Interviewer: The target is a bacterial DUF3850 domain-containing protein, with this sequence: MLHELKTWPKHFADVRAGIKTAELRLNDRNYQPGDVLVLREYDPEAAEYTGEVETRTITHVLEGEAWLQPGVVMLSMSGGERDASRT

The starting nanobody is: QVQLVESGGGSVQAGGSLRLSCAASGSTSNIYMMGWFRQAPGKEREGVAALNTDIGRAYYADSVKGRFTVSLDNAKNTVYLQMNSLKPEDTALYYCAAFLRLGGRYRRKGRSNYWGQGTQVTVSA

Backbone model:
Amino acid sequence: MLHELKTWPKHFADVRAGIKTAELRLNDRNYQPGDVLVLREYDPEAAEYTGEVETRTITHVLEGEAWLQPGVVMLSMSGGERDASRT
Amino acid sequence: QVQLVESGGGSVQAGGSLRLSCAASGSTSNIYMMGWFRQAPGKEREGVAALNTDIGRAYYADSVKGRFTVSLDNAKNTVYLQMNSLKPEDTALYYCAAFLRLGGRYRRKGRSNYWGQGTQVTVSA
Repeated sequence: MLHELKTWPKHFADVRAGIKTAELRLNDRNYQPGDVLVLREYDPEAAEYTGEVETRTITHVLEGEAWLQPGVVMLSMSGGERDASRT
Repeated sequence: QVQLVESGGGSVQAGGSLRLSCAASGSTSNIYMMGWFRQAPGKEREGVAALNTDIGRAYYADSVKGRFTVSLDNAKNTVYLQMNSLKPEDTALYYCAAFLRLGGRYRRKGRSNYWGQGTQVTVSA
């Protein structure tokens, strides 16, 4: 499943740099491991998308934890990193 | 560097079909995801379909699910978008995109994704 998400410029930059590898979202989309996140950079000051996009694959959905607000999930995501050392 | 060349756009009547092609060349071994995006006049660019090139798994936007099919020819490094049951709402400039893997230690130097110049699809009522 493709899920398009608005992503604020600071967070988008951190995702693009490979530093930010998780998203916290209200689970209004029934996110599943293996689904694709299409992260679209959205500039709230200009009230428009910048046109920049990143894609990530959901590797894990954390839900139902007492320390998460109700309905919120943490989505672990990857950008296709090769793990050739794991055989 | 990756170069993407789209082809196959054109004009059709509602209910018709078109097949878009996107050939990738250059340093393609680091591509893990290829996809199709579209932008209609006055609208934001939106994702249409994507394919994980490692496992061949396809993903679709809800608006095109069941009508569009993305596929890959690994030998030609070419992704296709088969568009069936076309509607006037599908009228847009269609872009191919390729997304590179993140590096092994989280940070990739240089460009992480590449885009074609787009191919126009026009669907008349």

Designer: All the structures and binding effects here are a model's predictions, with no assay behind them.

Interviewer: The first trial is A50D, numbering sequentially along each chain. The binder's Ala50, in CDR2, just grazes the target's Leu2. Does the substitution weaken or strengthen the grip?

Designer: It is predicted to weaken it, and the model finds no convincing way to dock the variant. A charged carboxylate is probably hard to accommodate beside a hydrophobic leucine. The starting design remains the baseline, the best so far.

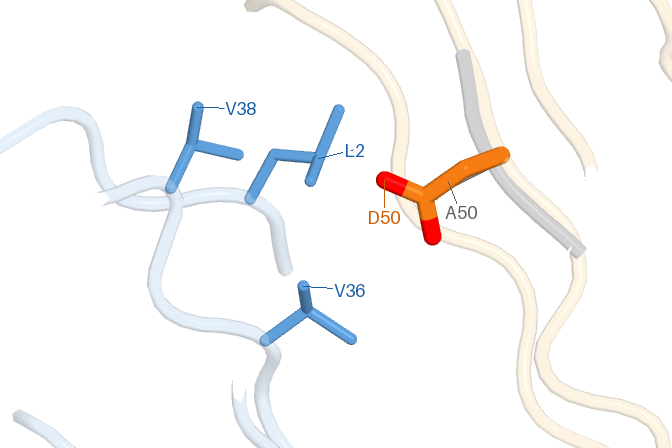
A50D is laid onto the earlier pose near the target's Leu2, Val36 and Val38, with the old side chain gray, the new one orange and target residues blue. The close-ups each come from a single predicted structure, whose polar contacts are dashed; the discussion ignores those that don't recur across predictions.

Interviewer: In CDR3, Ser112 hydrogen-bonds to the target's Glu54. How would binding shift with S112L?

Designer: It would likely weaken. No reliable pose emerges, perhaps because leucine removes the hydroxyl and puts a larger, greasy group against an acid. The serine stays.

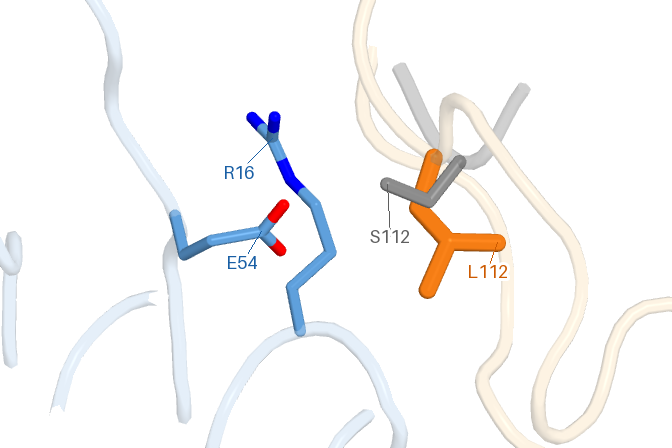
S112L is shown with the target's Arg16 and Glu54.

Interviewer: Arg101, also in CDR3, hydrogen-bonds to the backbone of the target's Gly80 and lies against Gly80 and Arg82, despite sharing Arg82's charge. Would R101W compromise the hold?

Designer: Yes, the prediction is a weaker hold, with an uncertain placement. Tryptophan removes the like charge, but its rigid ring probably cannot reach the backbone as arginine does. We keep the arginine.

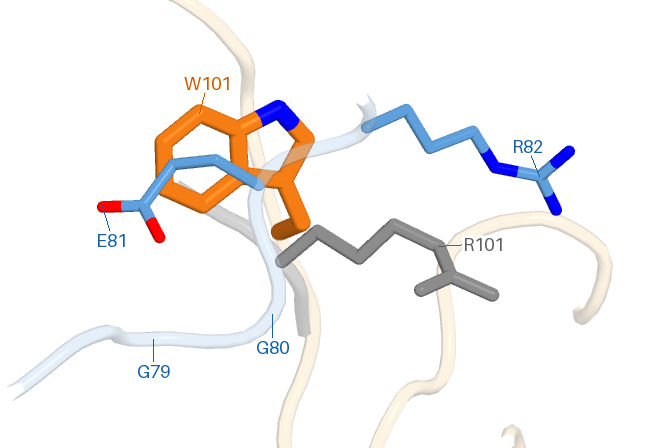
R101W is overlaid on the earlier pose beside the target's Gly79, Gly80, Glu81 and Arg82.

Interviewer: The CDR3 residue Phe99 rests on Val53, Glu54 and Thr55 in a target strand. How would F99M change engagement?

Designer: It weakens the predicted engagement, and the complex is no longer well defined. Methionine is hydrophobic too, so I suspect the strand needs the broad, flat face of the ring. Phe99 stays.

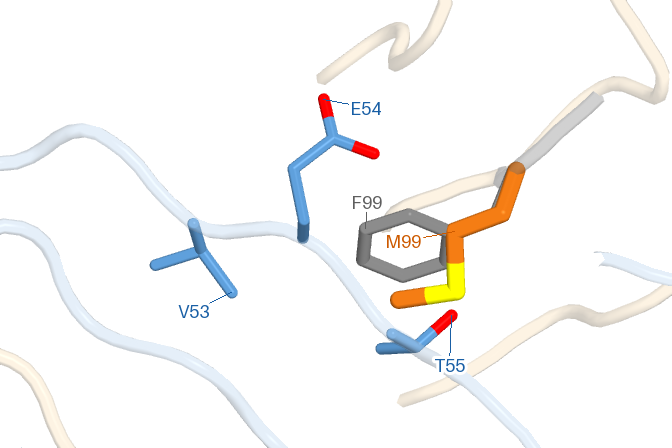
F99M is superimposed on the earlier pose with the target's Val53, Glu54 and Thr55.

Interviewer: In CDR1, Tyr32 hydrogen-bonds to the side chain and backbone of the target's Thr55 and leans on Gly79 and Gly80. What is your verdict on Y32L?

Designer: Unfavourable; predicted binding goes down, with no dependable pose. Glycines leave backbone exposed for a ring to lie on, and leucine probably covers it poorly, while offering no hydrogen-bond donor. The baseline stands.

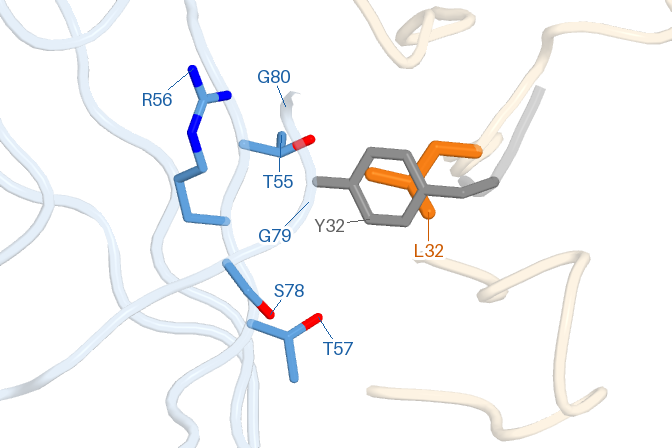
Y32L appears with the target's Thr55, Arg56, Thr57, Ser78, Gly79 and Gly80.

Interviewer: R101K replaces the arginine that sits against the target's Gly80 and Arg82. Does this variant bind less well than the baseline?

Designer: Yes, less well in the model, which cannot settle on a pose. Lysine keeps the charge, so the inference is that arginine's length and flat, hydrogen-bonding guanidinium group matter. We leave it in place.

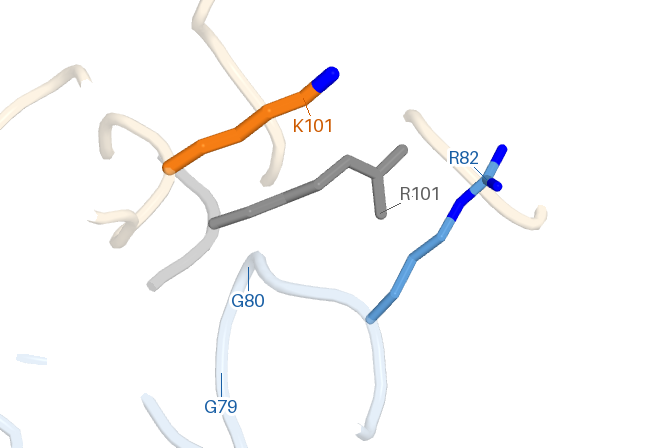
R101K is drawn beside the target's Gly79, Gly80 and Arg82.

Interviewer: Does F99N, replacing the ring over the target's Val53 to Thr55, weaken or strengthen the grip?

Designer: The computed grip weakens, and the docking is unreliable. Asparagine is smaller and polar, and would likely leave the valine poorly covered. It is not carried forward.

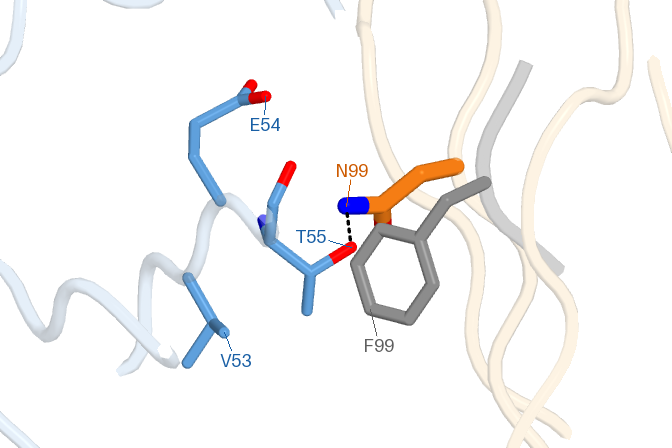
F99N is shown against the target's Val53, Glu54 and Thr55.

Interviewer: Asn113 in CDR3 hydrogen-bonds to the backbone of the target's Val53. How would binding shift with N113K?

Designer: It would likely weaken. With no trustworthy pose I can only suggest that a long, charged side chain fits badly so close to the strand. The baseline keeps asparagine.

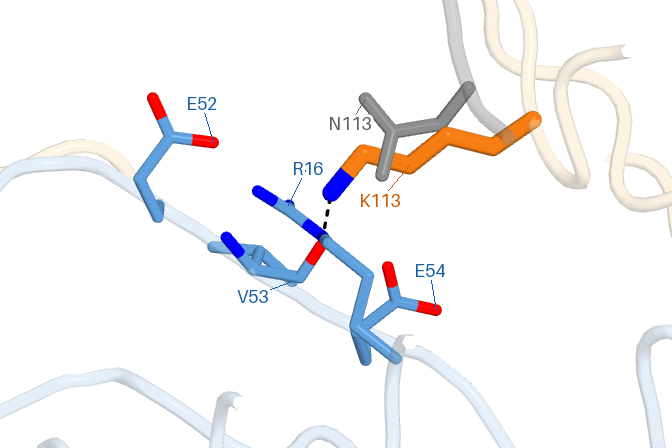
N113K appears with the target's Arg16, Glu52, Val53 and Glu54.

Interviewer: Asn52 in CDR2 only brushes the target's Thr57. Would N52G compromise the hold?

Designer: Yes, it likely would, and the variant lacks a clear placement. So faint a contact hardly explains that, though glycine might make the loop too flexible. Asn52 stays.

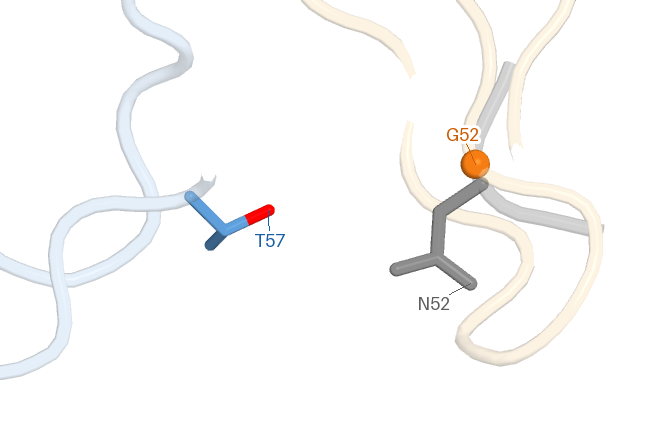
N52G is shown near the target's Thr57.

Interviewer: Asn30 in CDR1 has no lasting contact with the target. How would N30D change engagement?

Designer: It strengthens the predicted engagement, and N30D enters the baseline. Asp30 makes no steady contact either. Elsewhere, the binder's Arg107 gains a salt bridge to the target's Glu54, while also nearing the like charge of Arg56. The benefit may be indirect, but the contacts do not show how it arises.

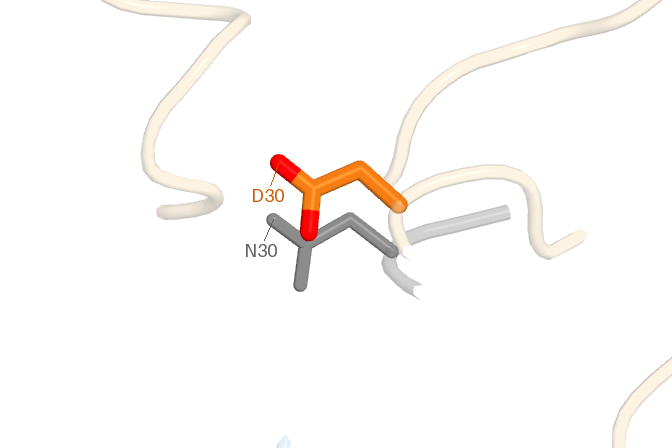
N30D is shown alone, with no target residue close enough to draw.

Interviewer: In this baseline, Phe99 covers the target's Val53 and Thr55. What is your verdict on F99N here?

Designer: Strongly unfavourable; predicted binding drops a long way, and no credible pose remains. Asp30 evidently does not make up for losing the ring's hydrophobic surface, so phenylalanine stays.

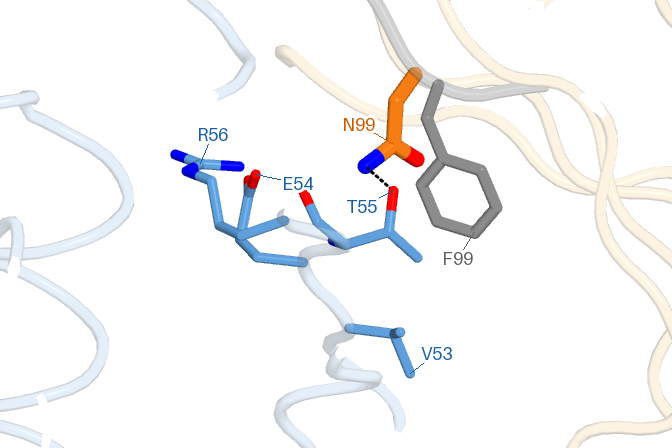
F99N is drawn with the target's Val53, Glu54, Thr55 and Arg56.

Interviewer: N113S changes the asparagine bonded to the backbone of the target's Val53. Does it bind less well than the baseline?

Designer: No, about as well, by prediction. Ser113 loses the hydrogen bond and only skims Val53, which suggests that the bond is dispensable and a compact residue suffices. With no clear gain, we keep Asn113.

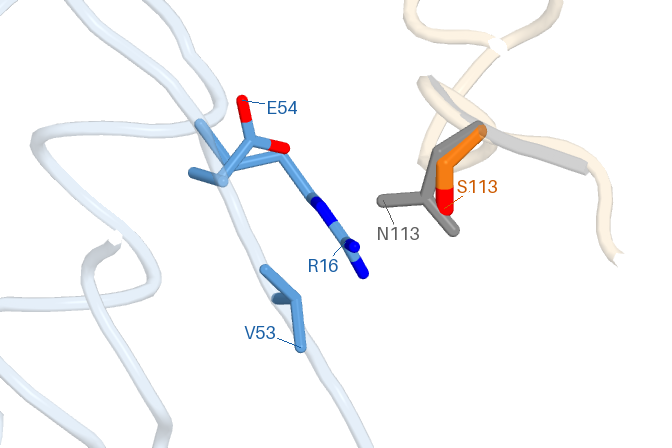
N113S is shown beside the target's Arg16, Val53 and Glu54.

Interviewer: Arg101 still bonds to the target's Gly80 backbone and rests against Arg82. With Asp30 present, does R101K weaken or strengthen the grip?

Designer: It weakens the modelled grip greatly, leaving the pose unresolved. Lysine probably keeps the repulsion from Arg82 without reproducing arginine's fit. The baseline is unchanged.

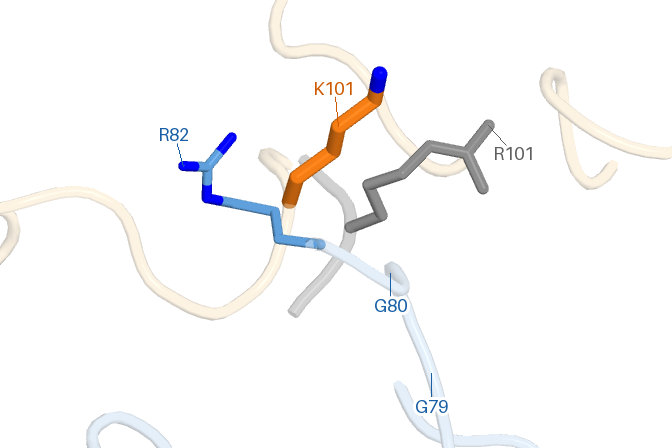
R101K appears with the target's Gly79, Gly80 and Arg82.

Interviewer: How would binding shift with N113Y, at that same backbone contact with the target's Val53?

Designer: It would likely weaken sharply, and the model cannot place the variant with any certainty. Since serine is tolerated while lysine and tyrosine are not, limited room is the simplest explanation. Asn113 remains.

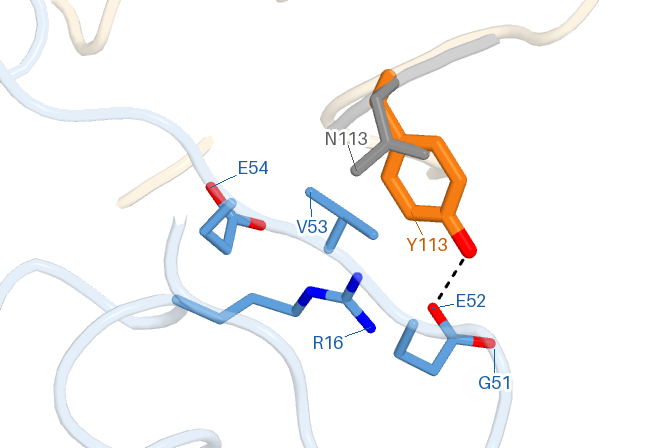
N113Y is drawn with the target's Arg16, Gly51, Glu52, Val53 and Glu54.

Interviewer: Leu102 in CDR3 nestles among the target's Gly18, Arg56, Gly79 and Glu81, and its backbone hydrogen-bonds to that of Gly79. Would L102P compromise the hold?

Designer: Yes, severely, according to the prediction, and no convincing complex forms. Proline lacks a backbone NH, restricts the loop and has less reach than leucine. Any of these could be responsible, and we retain leucine.

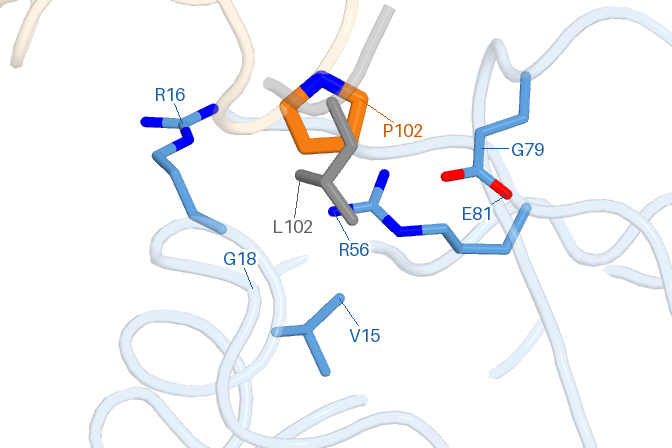
L102P is shown among the target's Val15, Arg16, Gly18, Arg56, Gly79 and Glu81.

Interviewer: Tyr32 still bonds to the target's Thr55 and lies on Gly79 and Gly80. How would Y32W change engagement?

Designer: It strengthens engagement in the model, so Y32W joins N30D in the baseline. Trp32 gives up the Thr55 bonds, but spreads across Arg56, Thr57, Gly79 and Gly80 and hydrogen-bonds to the Gly79 backbone. Given the leucine result, a broad aromatic face with a donor seems to matter more than bonding to Thr55 itself.

Further away, the binder's Arg45 gains a hydrogen bond to the target's Gly51 backbone, its Glu46 approaches the like-charged Glu4, and its Tyr59 loses touch with Leu2.

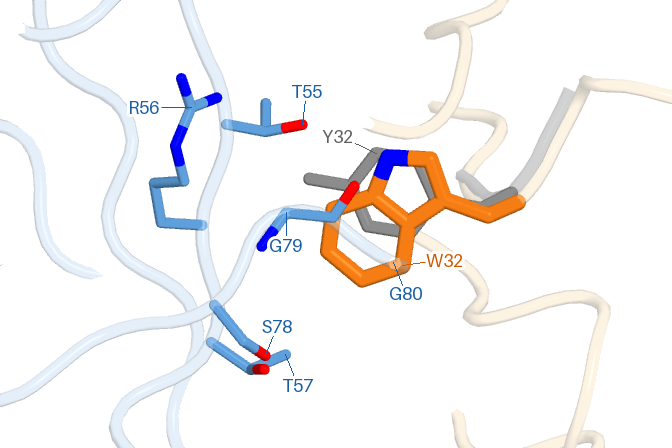
Y32W appears with the target's Thr55, Arg56, Thr57, Ser78, Gly79 and Gly80.

Interviewer: Tyr59 in CDR2 lies against the target's Met1, Asp35 and Val36 and hydrogen-bonds to the Gly34 backbone. What is your verdict on Y59E?

Designer: Favourable; predicted binding goes up, and the baseline takes on Y59E. Glu59 touches the same Met1, Asp35 and Val36, but now hydrogen-bonds to the backbone of Met1 instead of Gly34. The binder's Met33, Ala50 and Arg57 gain contact with the target's Thr55, Val36 and Gly34 respectively, while its Ser29 loses a backbone hydrogen bond to Arg82.

The slimmer side chain may let the surfaces settle together. That and the new bond apparently outweigh having an acid close to Asp35.

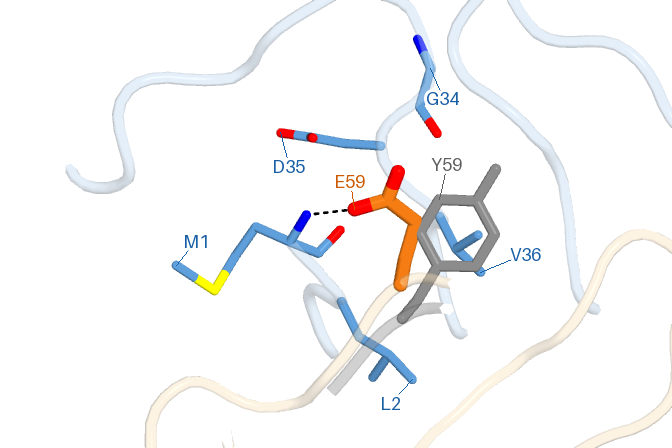
Y59E is drawn with the target's Met1, Leu2, Gly34, Asp35 and Val36.

Interviewer: F99D replaces the ring resting on the target's Val53 and Thr55. Does it bind less well than the baseline?

Designer: Yes, it is predicted to bind far less well, with no reliable pose. Aspartate removes the aromatic surface and probably buries a charge near the target's Glu54. As with methionine and asparagine, the ring seems hard to replace, and it stays.

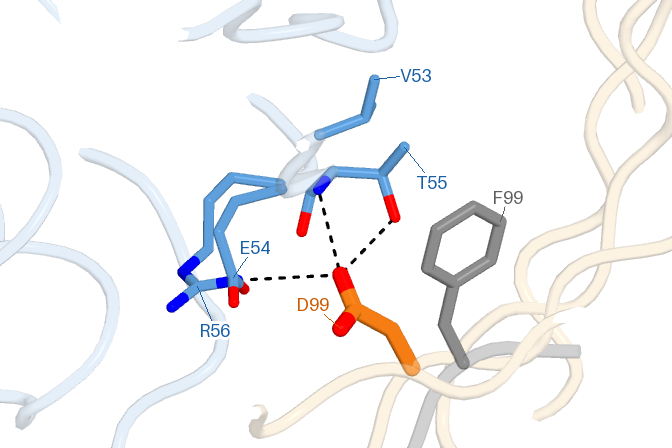
F99D is shown with the target's Val53, Glu54, Thr55 and Arg56.

Interviewer: Which design comes out best overall?

Designer: The one carrying N30D+Y32W+Y59E. It is predicted to bind far better than the start, and its modelled interface is a confident one.

Its sequence is: QVQLVESGGGSVQAGGSLRLSCAASGSTSDIWMMGWFRQAPGKEREGVAALNTDIGRAEYADSVKGRFTVSLDNAKNTVYLQMNSLKPEDTALYYCAAFLRLGGRYRRKGRSNYWGQGTQVTVSA

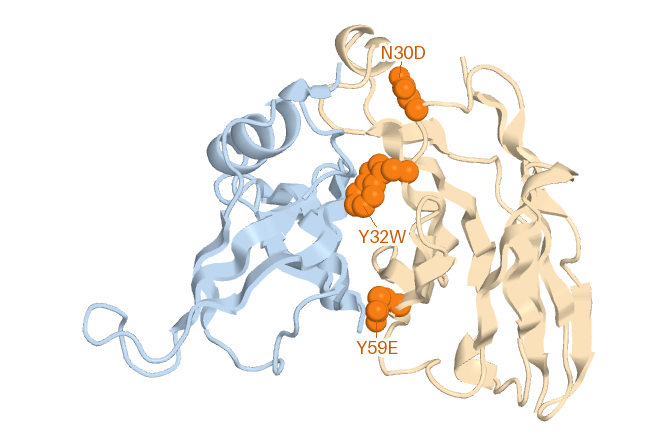
The final complex shows the target in pale blue and the binder in pale orange, with side chains that differ from the start as orange spheres.

Interviewer: What does this target want from a binder?

Designer: The predictions favor aromatic cover of the target's strand from Val53 to Thr57 and its nearby glycines, with phenylalanine at binder position 99 and tryptophan at 32. They favor Arg101 and Leu102 gripping the target's Gly79 to Arg82 loop through close packing and backbone hydrogen bonds. Positions 112 and 113 seem to suit small polar residues, with Ser112 bonding to the target's Arg16 and Glu54. Glutamate is preferred to tyrosine at 59, beside the target's Met1, and aspartate to asparagine at 30, for less clear reasons.

The binder's Arg107 pairs with the target's Glu54, and the framework contributes too, with Glu44 pairing with Arg40, Phe37 resting on Val38 and Trp115 on Val53. None of those positions is varied, so their preferences remain open.

The predictions argue against losing the ring at 32 or 99, adding bulk at 112 or 113, and placing aspartate at 50, glycine at 52 or proline at 102. At 101, they favor arginine itself over both tryptophan and the seemingly conservative lysine.